Interviewer: What surface does the binder cover on our target, the autoproteolytic subunit of translesion error-prone DNA polymerase V from Allomuricauda?

The target sequence is MTSLKLLPNINCGFPSPAEDFTELRISLDEHFIRDREATFFVRANGHSMEQDGISDGDLLIVDRSIEPYDGCVAVCYVDSEFTVKRVVKKADKVLLVGNRTIEVEEGSELYVWGIVTYAVKKIS

The starting minibinder, 68 residues long, is HLTREEALAAARRDGVVADDDPVVDEGDDPDAVPLRLRLYGDYVVIRFRSPDGRFYARVFPIFTIDLR

Predicted complex (target, then binder):
């Protein structure tokens, strides 16, 4: 269990919720916002990315300092529009996956504006 | 539909940031710790604490993307 240090250490002196909230907030906030000048907040409107856990109305945290990678969810500029897709790299092409899949051939320019790192949901 | 100023005023009213917190638009201290955030219309208001213990607010716009 030594790998479970993502949360505050818990021992016999279990901290009060108020004290835990302060430490937990600092830790989680640093995780969500790594580079403030490259971090953007984007509201998703629509349903095409529900397979990737993104629902209508979710707040997306987008980081423009991260290089695109296979499997990332990204804000892309495609067909003269910004949208959100999962990037899947193949040997000779890149697929932009949502409820619709767009093929981008190798050698074509794919404009990835930024990487979606988190989706924040309002649970009522 | 809130303006930036209305979002900040709401955050002050809710106690998310203090009335006298300076508002920083960019180039803030990278070592400052985000303490609280709350959404107000098309804005996220975040309170930060500098390493020297001073507080300030940032107001980030929320952009909207239609999922295709």
């Amino acid at each position: 269990m030594t790998s479970l240090k993502l949360l505050p250490n818990i021992n016999c002196g279990f901290p009060s919720p108020a004290e835990d909230f302060t430490e937990l907030r600092i830790s989680l906030d640093e995780h969500f916002i790594r580079d403030r000048e490259a971090t953007f907040f984007v509201r998703a409107n629509g349903h095409s990315m529900e397979q990737d856990g993104i629902s209508d109305g979710d707040l997306l945290i987008v980081d423009r300092s991260i290089e695109p990678y296979d499997g990332c969810v990204a804000v892309c500029y495609v067909d003269s529009e910004f949208t959100v897709k999962r990037v899947v790299k193949k040997a000779d092409k890149v697929l932009l996956v949502g409820n619709r899949t767009i093929e981008v051939e190798e050698g074509s320019e794919l404009y990835v504006w930024g990487i979606v790192t988190y989706a924040v949901k309002k649970i009522s | 539909h809130l303006t930036r100023e209305e979002a900040l005023a709401a955050a002050r009213r809710d106690g998310v940031v203090a009335d006298d917190d300076p508002v920083v638009d960019e180039g803030d201290d990278p070592d400052a710790v985000p303490l609280r955030l709350r959404l107000y219309g098309d804005y996220v208001v975040i309170r930060f604490r500098s390493p020297d213990g001073r507080f300030y607010a940032r107001v980030f716009p929320i952009f909207t993307i239609d999922l295709r």

Designer: The site takes in a target strand running from Thr39 to Asn45, another from Glu81 to Lys85, nearby loops, and a helical turn at Arg36 and Glu37. Every structure here is a model, and every effect on binding is a prediction drawn from such models. Each step edits the template, meaning the best binder so far.

Interviewer: We begin with Gly27Lys + Val33Ala + Asp66Gln + Leu67Tyr. What do the old residues touch?

Designer: That is unclear, because the starting binder has no reliable placement on the target. The variant is a poorer predicted binder and is just as hard to place, so contacts offer no explanation. The start remains the template.

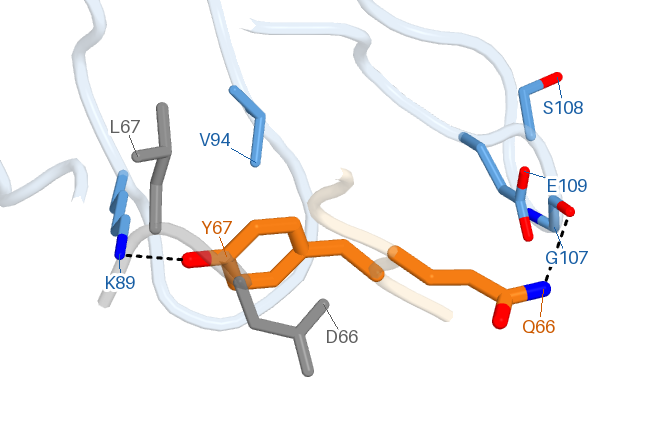
Leu67Tyr and Asp66Gln near target Lys89, Val94 and Glu109, with the old binder laid onto the new pose, old side chains gray, new ones orange and target residues blue. Throughout, dashed lines are the polar contacts of just the one model drawn; only those that persist from model to model count as bonds in the text.

Interviewer: From the same uncertain start, what about Glu26Tyr + Val33Tyr + Asp66Asn?

Designer: This is a better predicted binder and becomes the template. It now has a credible placement, with Asn66 hydrogen bonding to target Asn45 and, through backbone, to target Thr83. Tyr26 grazes target Glu37, while Tyr33 finds no consistent partner. The new bonds may help settle the binder, but the edits share the credit.

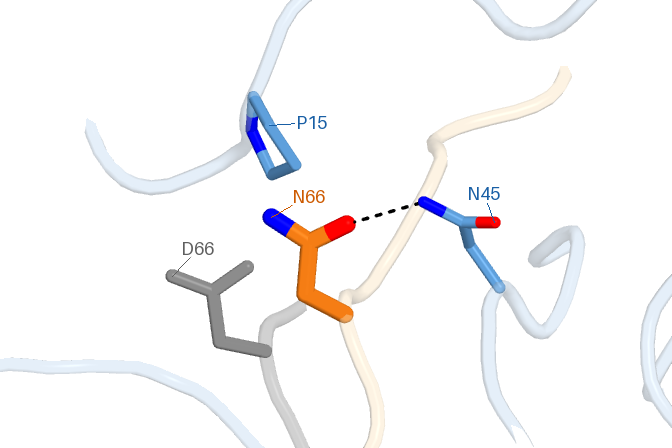
Asp66Asn with target Pro15 and Asn45.

Interviewer: Next is Asp29Ala + Asp31Glu + Phe63Met + Asn66Asp. Besides Asn66, which of these residues meets the target?

Designer: Phe63, which rests against target Phe14 and pairs its backbone with target Phe41 and Arg43. The variant is a poorer predicted binder and is dropped. Met63 keeps the pairing but leans on target Phe40 and Val42, and Ala29 and Glu31 only skim the helical turn. Asp66 still bonds to target Asn45 but loses target Thr83. That loss or the missing aromatic ring could be responsible.

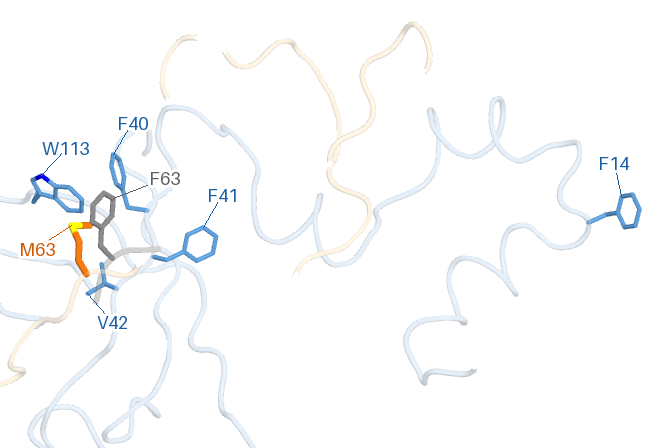
Phe63Met among target Phe14, Phe40, Phe41 and Val42.

Interviewer: What about Leu35Asp + Leu39Val + Tyr56Phe + Phe60Tyr?

Designer: Leu39 sits against target Leu24 and Leu59, and Phe60 against target Phe41. The other two have no regular partner. The set gives a better predicted binder, and all four edits carry forward. Tyr60 stays on target Phe41, while Val39 only brushes target Arg43 and Leu59. The binder also repositions, bringing its Ala32, Pro34 and Arg68 against target Arg36, Asp29 and Thr83, respectively. The gain may come from that overall fit.

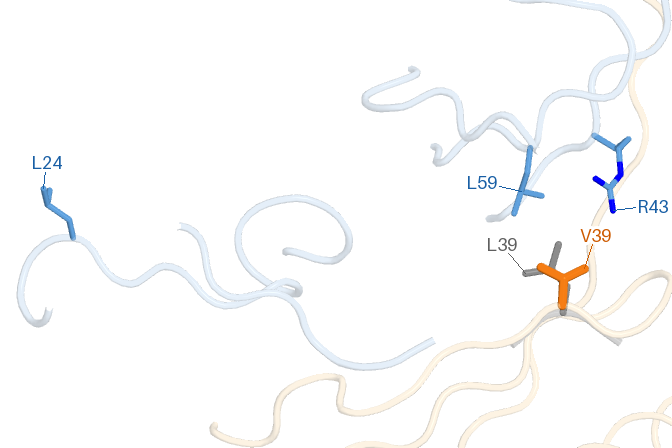
Leu39Val with target Leu24, Arg43 and Leu59.

Interviewer: Ser50Thr + Asp52Ser changes two residues with no lasting target contact. What happens?

Designer: We get a better predicted binder and a new template. Neither new residue engages the target, and binder Arg68 even loses its packing against target Thr83, so the contacts do not explain the gain. Threonine generally suits strands, which might help the binder's own fold.

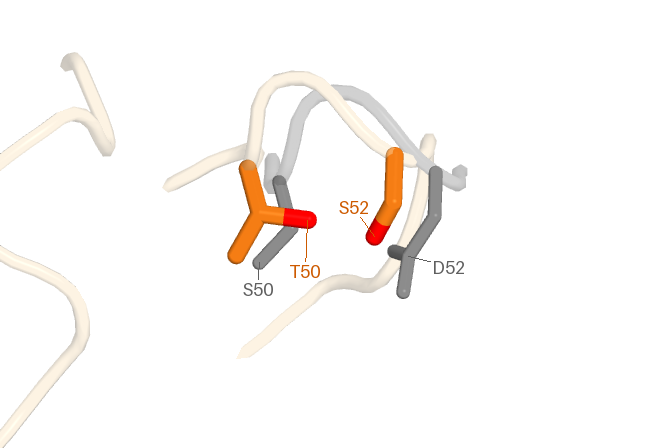
Ser50Thr and Asp52Ser, with no target residue close enough to draw.

Interviewer: Where does Ile62Phe + Arg68Met act?

Designer: Ile62, in a loop, nestles among target Phe41, Val42, Arg43 and Leu59. Arg68, the last residue, lies against target Glu81 and makes backbone hydrogen bonds with target Ser48, Thr83 and Lys85. The pair makes a much poorer predicted binder and is discarded. The model can no longer place it reliably. A ring may crowd the space around position 62, or losing the positive charge at 68 may matter.

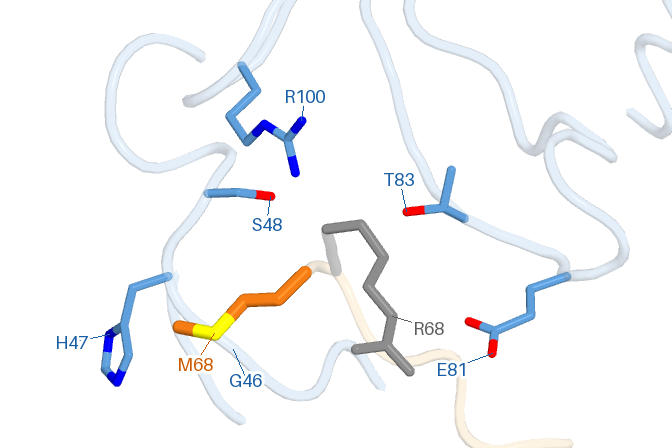
Arg68Met with target Ser48, Glu81 and Thr83.

Interviewer: And Asp25Met + Tyr33Leu + Gly41Ala + Pro61Arg?

Designer: Tyr33 now rests on target Glu30, while Asp25, Gly41 and Pro61 lightly touch target Glu37, Arg43 and Phe41, respectively. The outcome is a poorer predicted binder, so the template stands. Ala41 gains a backbone hydrogen bond to target Arg43, but Met25 loses contact, and Leu33 and Arg61 only graze the target. Replacing glycine and proline may disturb backbone shapes the binder needs.

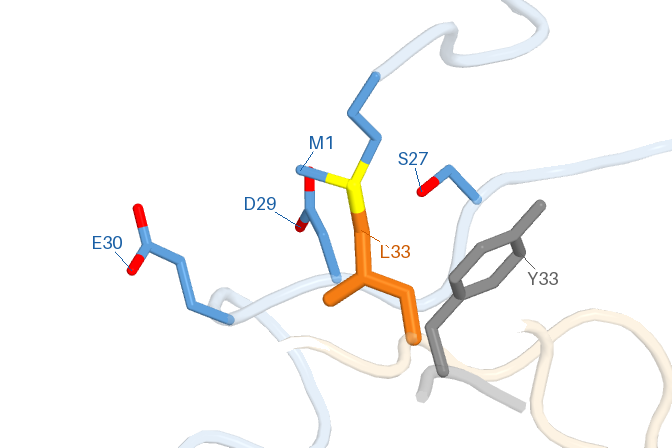
Tyr33Leu near target Ser27, Asp29 and Glu30.

Interviewer: Tyr33Val alone restores the starting residue, removing the ring beside target Glu30. How does it compare?

Designer: It is an equally good predicted binder, or nearly so, and the template keeps Tyr33. Val33 settles against target Asp29 instead, suggesting that this position does not need a ring.

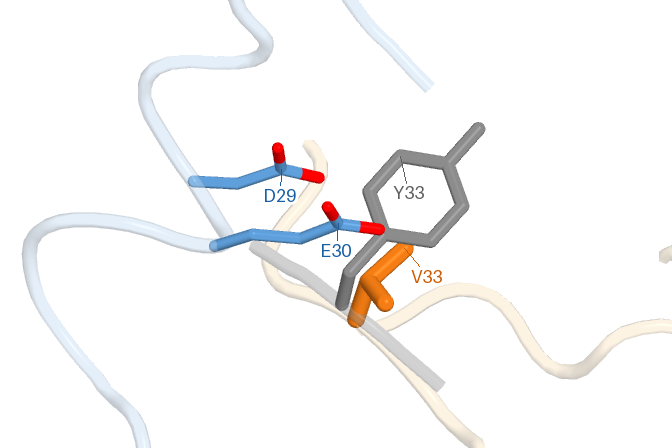
Tyr33Val with target Asp29 and Glu30.

Interviewer: What does Thr64Trp + Ile65Val + Leu67Gln replace?

Designer: Thr64 skims target Arg43 and Asn45. Ile65 fits against target Val42, Val75, Phe82 and Thr83, and Leu67 against target Ala44, Asn45, Gly46, Met49 and Val84. Both also pair with the target's backbone. This is a far poorer predicted binder, and it is set aside.

The pairing survives, Trp64 lies against target Arg43 and Asn45, and Gln67 bonds to the backbone of target Gly46. However, Val65 trades target Val75 for Val84, Gln67 loses target Val84, and binder Arg68 loses its bond to target Thr83. Shorter or more polar side chains probably suit this greasy patch less well.

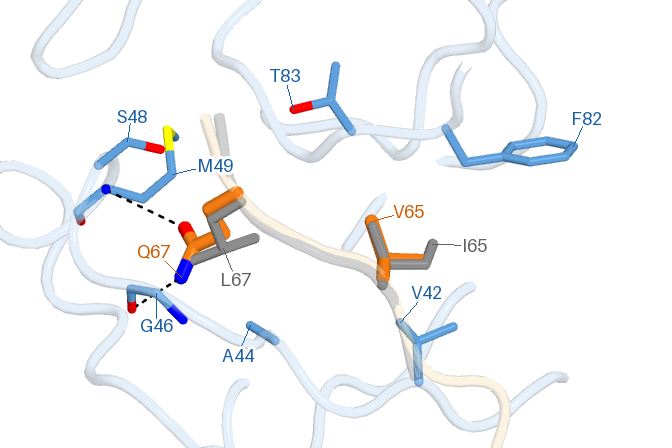
Leu67Gln and Ile65Val among target Val42, Ala44, Gly46, Met49 and Phe82.

Interviewer: Ile62Phe + Ile65Phe enlarges both isoleucines that lie along target Val42. What follows?

Designer: A much poorer predicted binder, with no dependable placement, so the template is unchanged. Both variants containing Phe62 lose their placement, which points to crowding there, although that edit is never made alone.

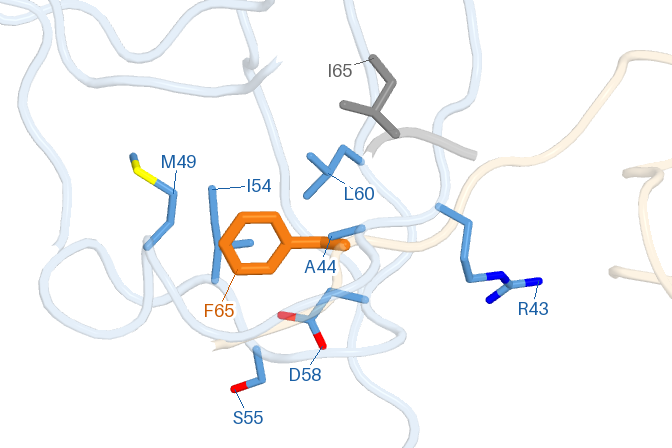
Ile65Phe, with the variant laid onto the earlier pose, near target Arg43, Ala44, Met49 and Ile54.

Interviewer: Glu5Asp shortens a residue in the binder's first helix that has no regular target partner. What is the effect?

Designer: The edit yields a better predicted binder and joins the template. Asp5 has no such partner either, so the contacts leave the gain unexplained.

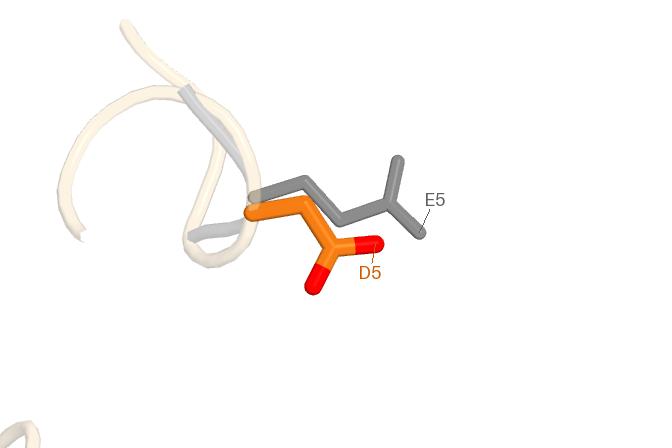
Glu5Asp, with no target residue near enough to show.

Interviewer: And Asp19Pro, at a loop residue that also has no consistent target contact?

Designer: It is neither a better nor a poorer predicted binder to any clear degree, so Asp19 stays. Pro19 does not engage the target, though binder Tyr33 picks up contact with target Glu30. The loop seems to tolerate proline.

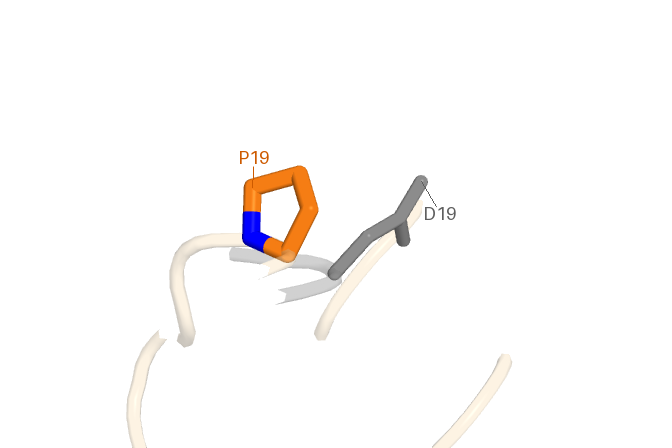
Asp19Pro, with no target residue within drawing range.

Interviewer: What does Phe48Leu take away?

Designer: A ring on the binder's second strand that lies against target Arg36. The variant is a far poorer predicted binder and is not kept. Leu48 makes no lasting contact and the binder moves. Its Gly27 and Asp28 lose their backbone hydrogen bonds to target Arg36, and its Pro34 leaves target Ile33. A flat ring probably supports the arginine in a way leucine cannot.

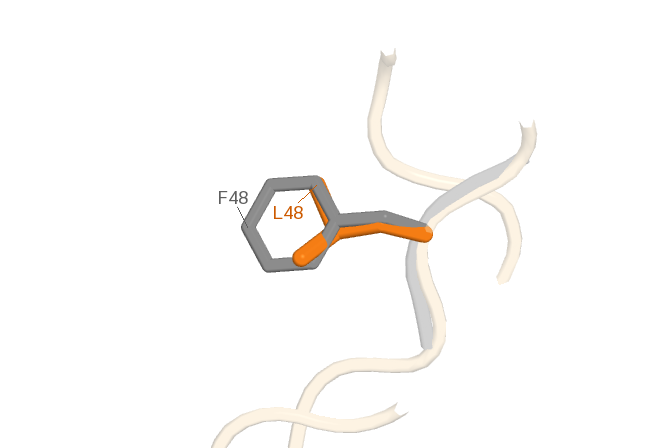
Phe48Leu, with the old binder laid onto the new pose and no target residue close enough to draw.

Interviewer: Pro34Tyr + Phe48Trp changes that same ring, plus the proline against target Ile33. How does it fare?

Designer: It is a much poorer predicted binder, so both original residues stay. Trp48 reaches target Ile33 and Arg36, and Tyr34 meets target Asp29. Binder Ala32 gains a backbone bond to target Arg36, but binder Gly27, Asp28 and Phe56 lose their hold on it. The added bulk may distort the fit around that arginine.

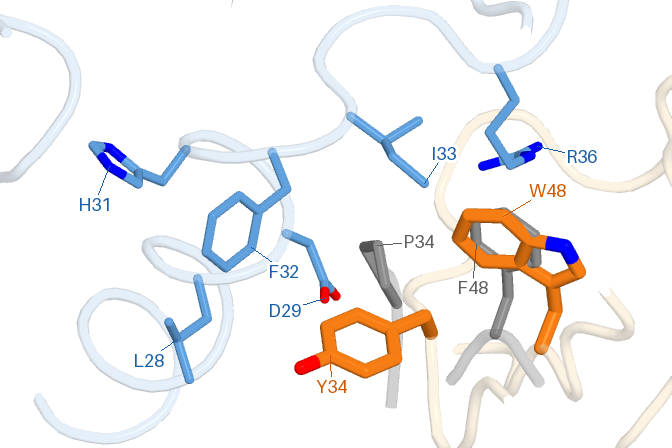
Pro34Tyr and Phe48Trp with target Asp29, Ile33 and Arg36.

Interviewer: Next comes Asp31Ile + Ile62Val + Asn66Leu + Arg68Phe. What are those residues doing?

Designer: Asp31 has no regular partner, Ile62 sits by target Phe41 and Leu59, and Asn66 bonds to target Asn45. Arg68 now forms a salt bridge with target Glu81. Together the edits make a far poorer predicted binder, and none is retained.

Val62 keeps the same neighbors, and Ile31 grazes target Arg36. Leu66 and Phe68 make backbone bonds but cannot supply the side-chain hydrogen bond or salt bridge, a plausible cost. Despite new contacts from binder Ala32 and Tyr33, binder Gly27 and Phe56 lose target Arg36, and Pro34 loses target Ile33.

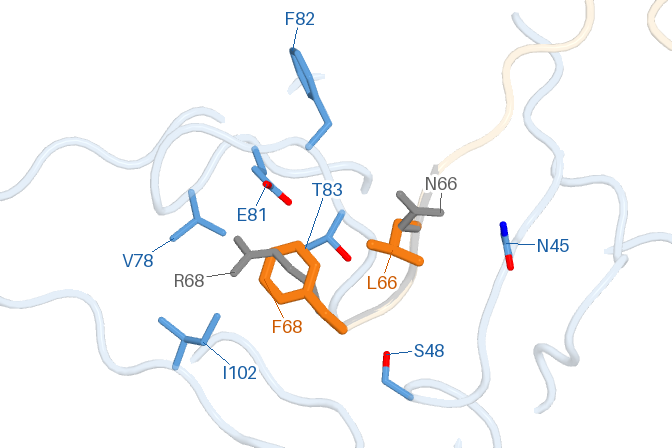
Arg68Phe and Asn66Leu with target Asn45, Ser48, Glu81 and Thr83.

Interviewer: What about Val44Phe + Arg58Asn?

Designer: Val44 touches target Phe41. Arg58 lies along target Arg36, despite their like charges, and forms a salt bridge with target Glu37. The result is a much poorer predicted binder, leaving the template as it is. Phe44 adds contact with target Leu59, but Asn58 loses the bridge and only brushes target Arg36. Binder Gly27 and Asp28 also lose their bonds to the helical turn. The bridge may be worth the repulsion, though Phe44 could share the blame.

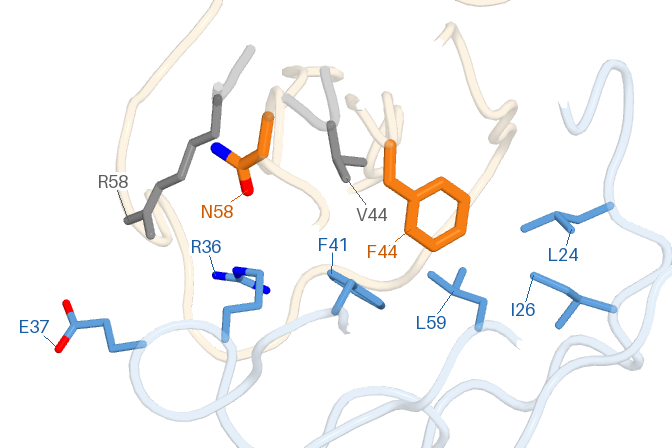
Val44Phe and Arg58Asn with target Arg36, Glu37, Phe41 and Leu59.

Interviewer: Tyr60Lys swaps the ring against target Phe41 for a charged chain. What does that do?

Designer: It produces a far poorer predicted binder, and Tyr60 stays. Lys60 still touches target Phe41 and adds a hydrogen bond to the backbone of target Thr39, but binder Gly27, Asp28 and Phe56 lose target Arg36. A large, uncharged ring seems to seat this region better.

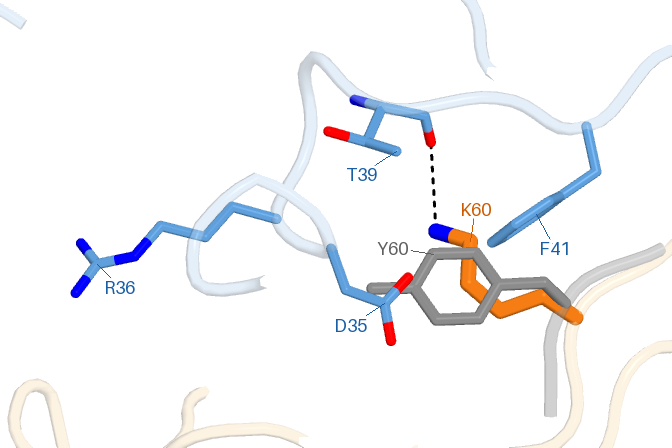
Tyr60Lys with target Arg36, Thr39 and Phe41.

Interviewer: And Tyr60His + Arg68His, at the residues facing target Phe41 and Glu81?

Designer: That is a much poorer predicted binder and is not adopted. His60 remains against target Phe41, and His68 keeps the backbone bonds, but the salt bridge to target Glu81 becomes a simple hydrogen bond. Binder Gly27 loses its bond to target Arg36. Histidine may be too small and polar at 60, too weakly charged at 68, or both.

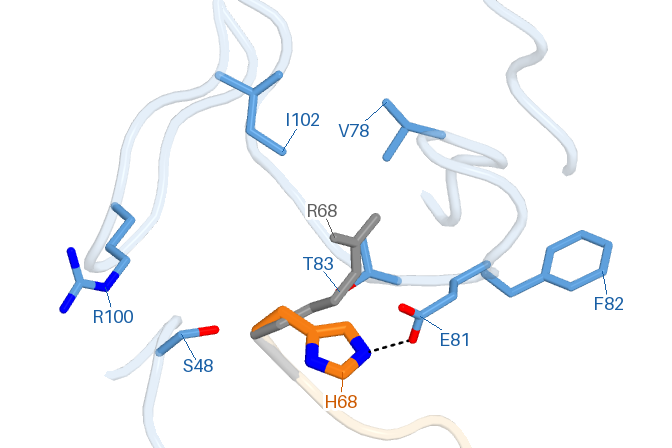
Arg68His with target Ser48, Glu81 and Thr83.

Interviewer: Which design comes out best overall?

Designer: The template formed by Glu5Asp, a far better predicted binder than the start, with a confidently modeled interface. It also carries Glu26Tyr + Val33Tyr + Leu35Asp + Leu39Val + Ser50Thr + Asp52Ser + Tyr56Phe + Phe60Tyr + Asp66Asn.

Its sequence is HLTRDEALAAARRDGVVADDDPVVDYGDDPDAYPDRLRVYGDYVVIRFRTPSGRFFARVYPIFTINLR

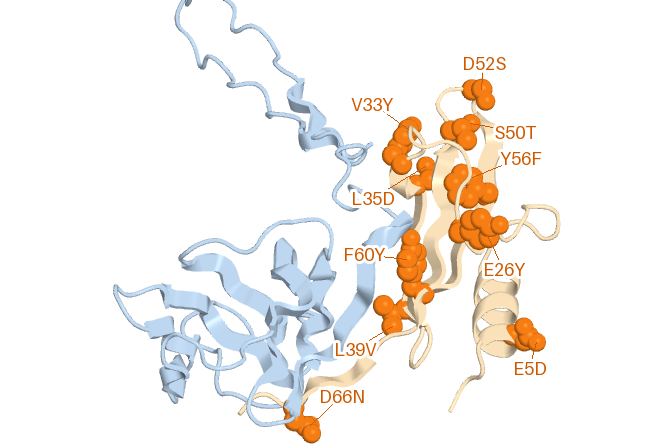
The final complex, with the target pale blue, the binder pale orange and side chains that differ from the start as orange spheres.

Interviewer: So what does this target want from a binder?

Designer: The predictions favor extending the target's sheet, with the backbone of binder Phe63, Ile65 and Leu67 paired to target Phe41, Arg43 and Asn45. They favor aliphatic side chains at binder positions 62, 65 and 67 for the hydrophobic surface alongside, followed by polar partners: Asn66 for target Asn45 and Arg68 for target Glu81.

They also favor binder Val44, Ile46 and an aromatic Tyr60 around target Phe41. Target Arg36 is cradled by binder Phe48, Phe56 and the backbone of residues 27 to 29, while binder Arg58 bridges to target Glu37.

The clearest things to avoid are leucine at binder position 48 and lysine at 60, each costly alone. Combined edits also caution against rings at 62 and 65, a polar residue at 67, and removing either arginine. An added contact is a poor guide when it comes with a looser hold on target Arg36.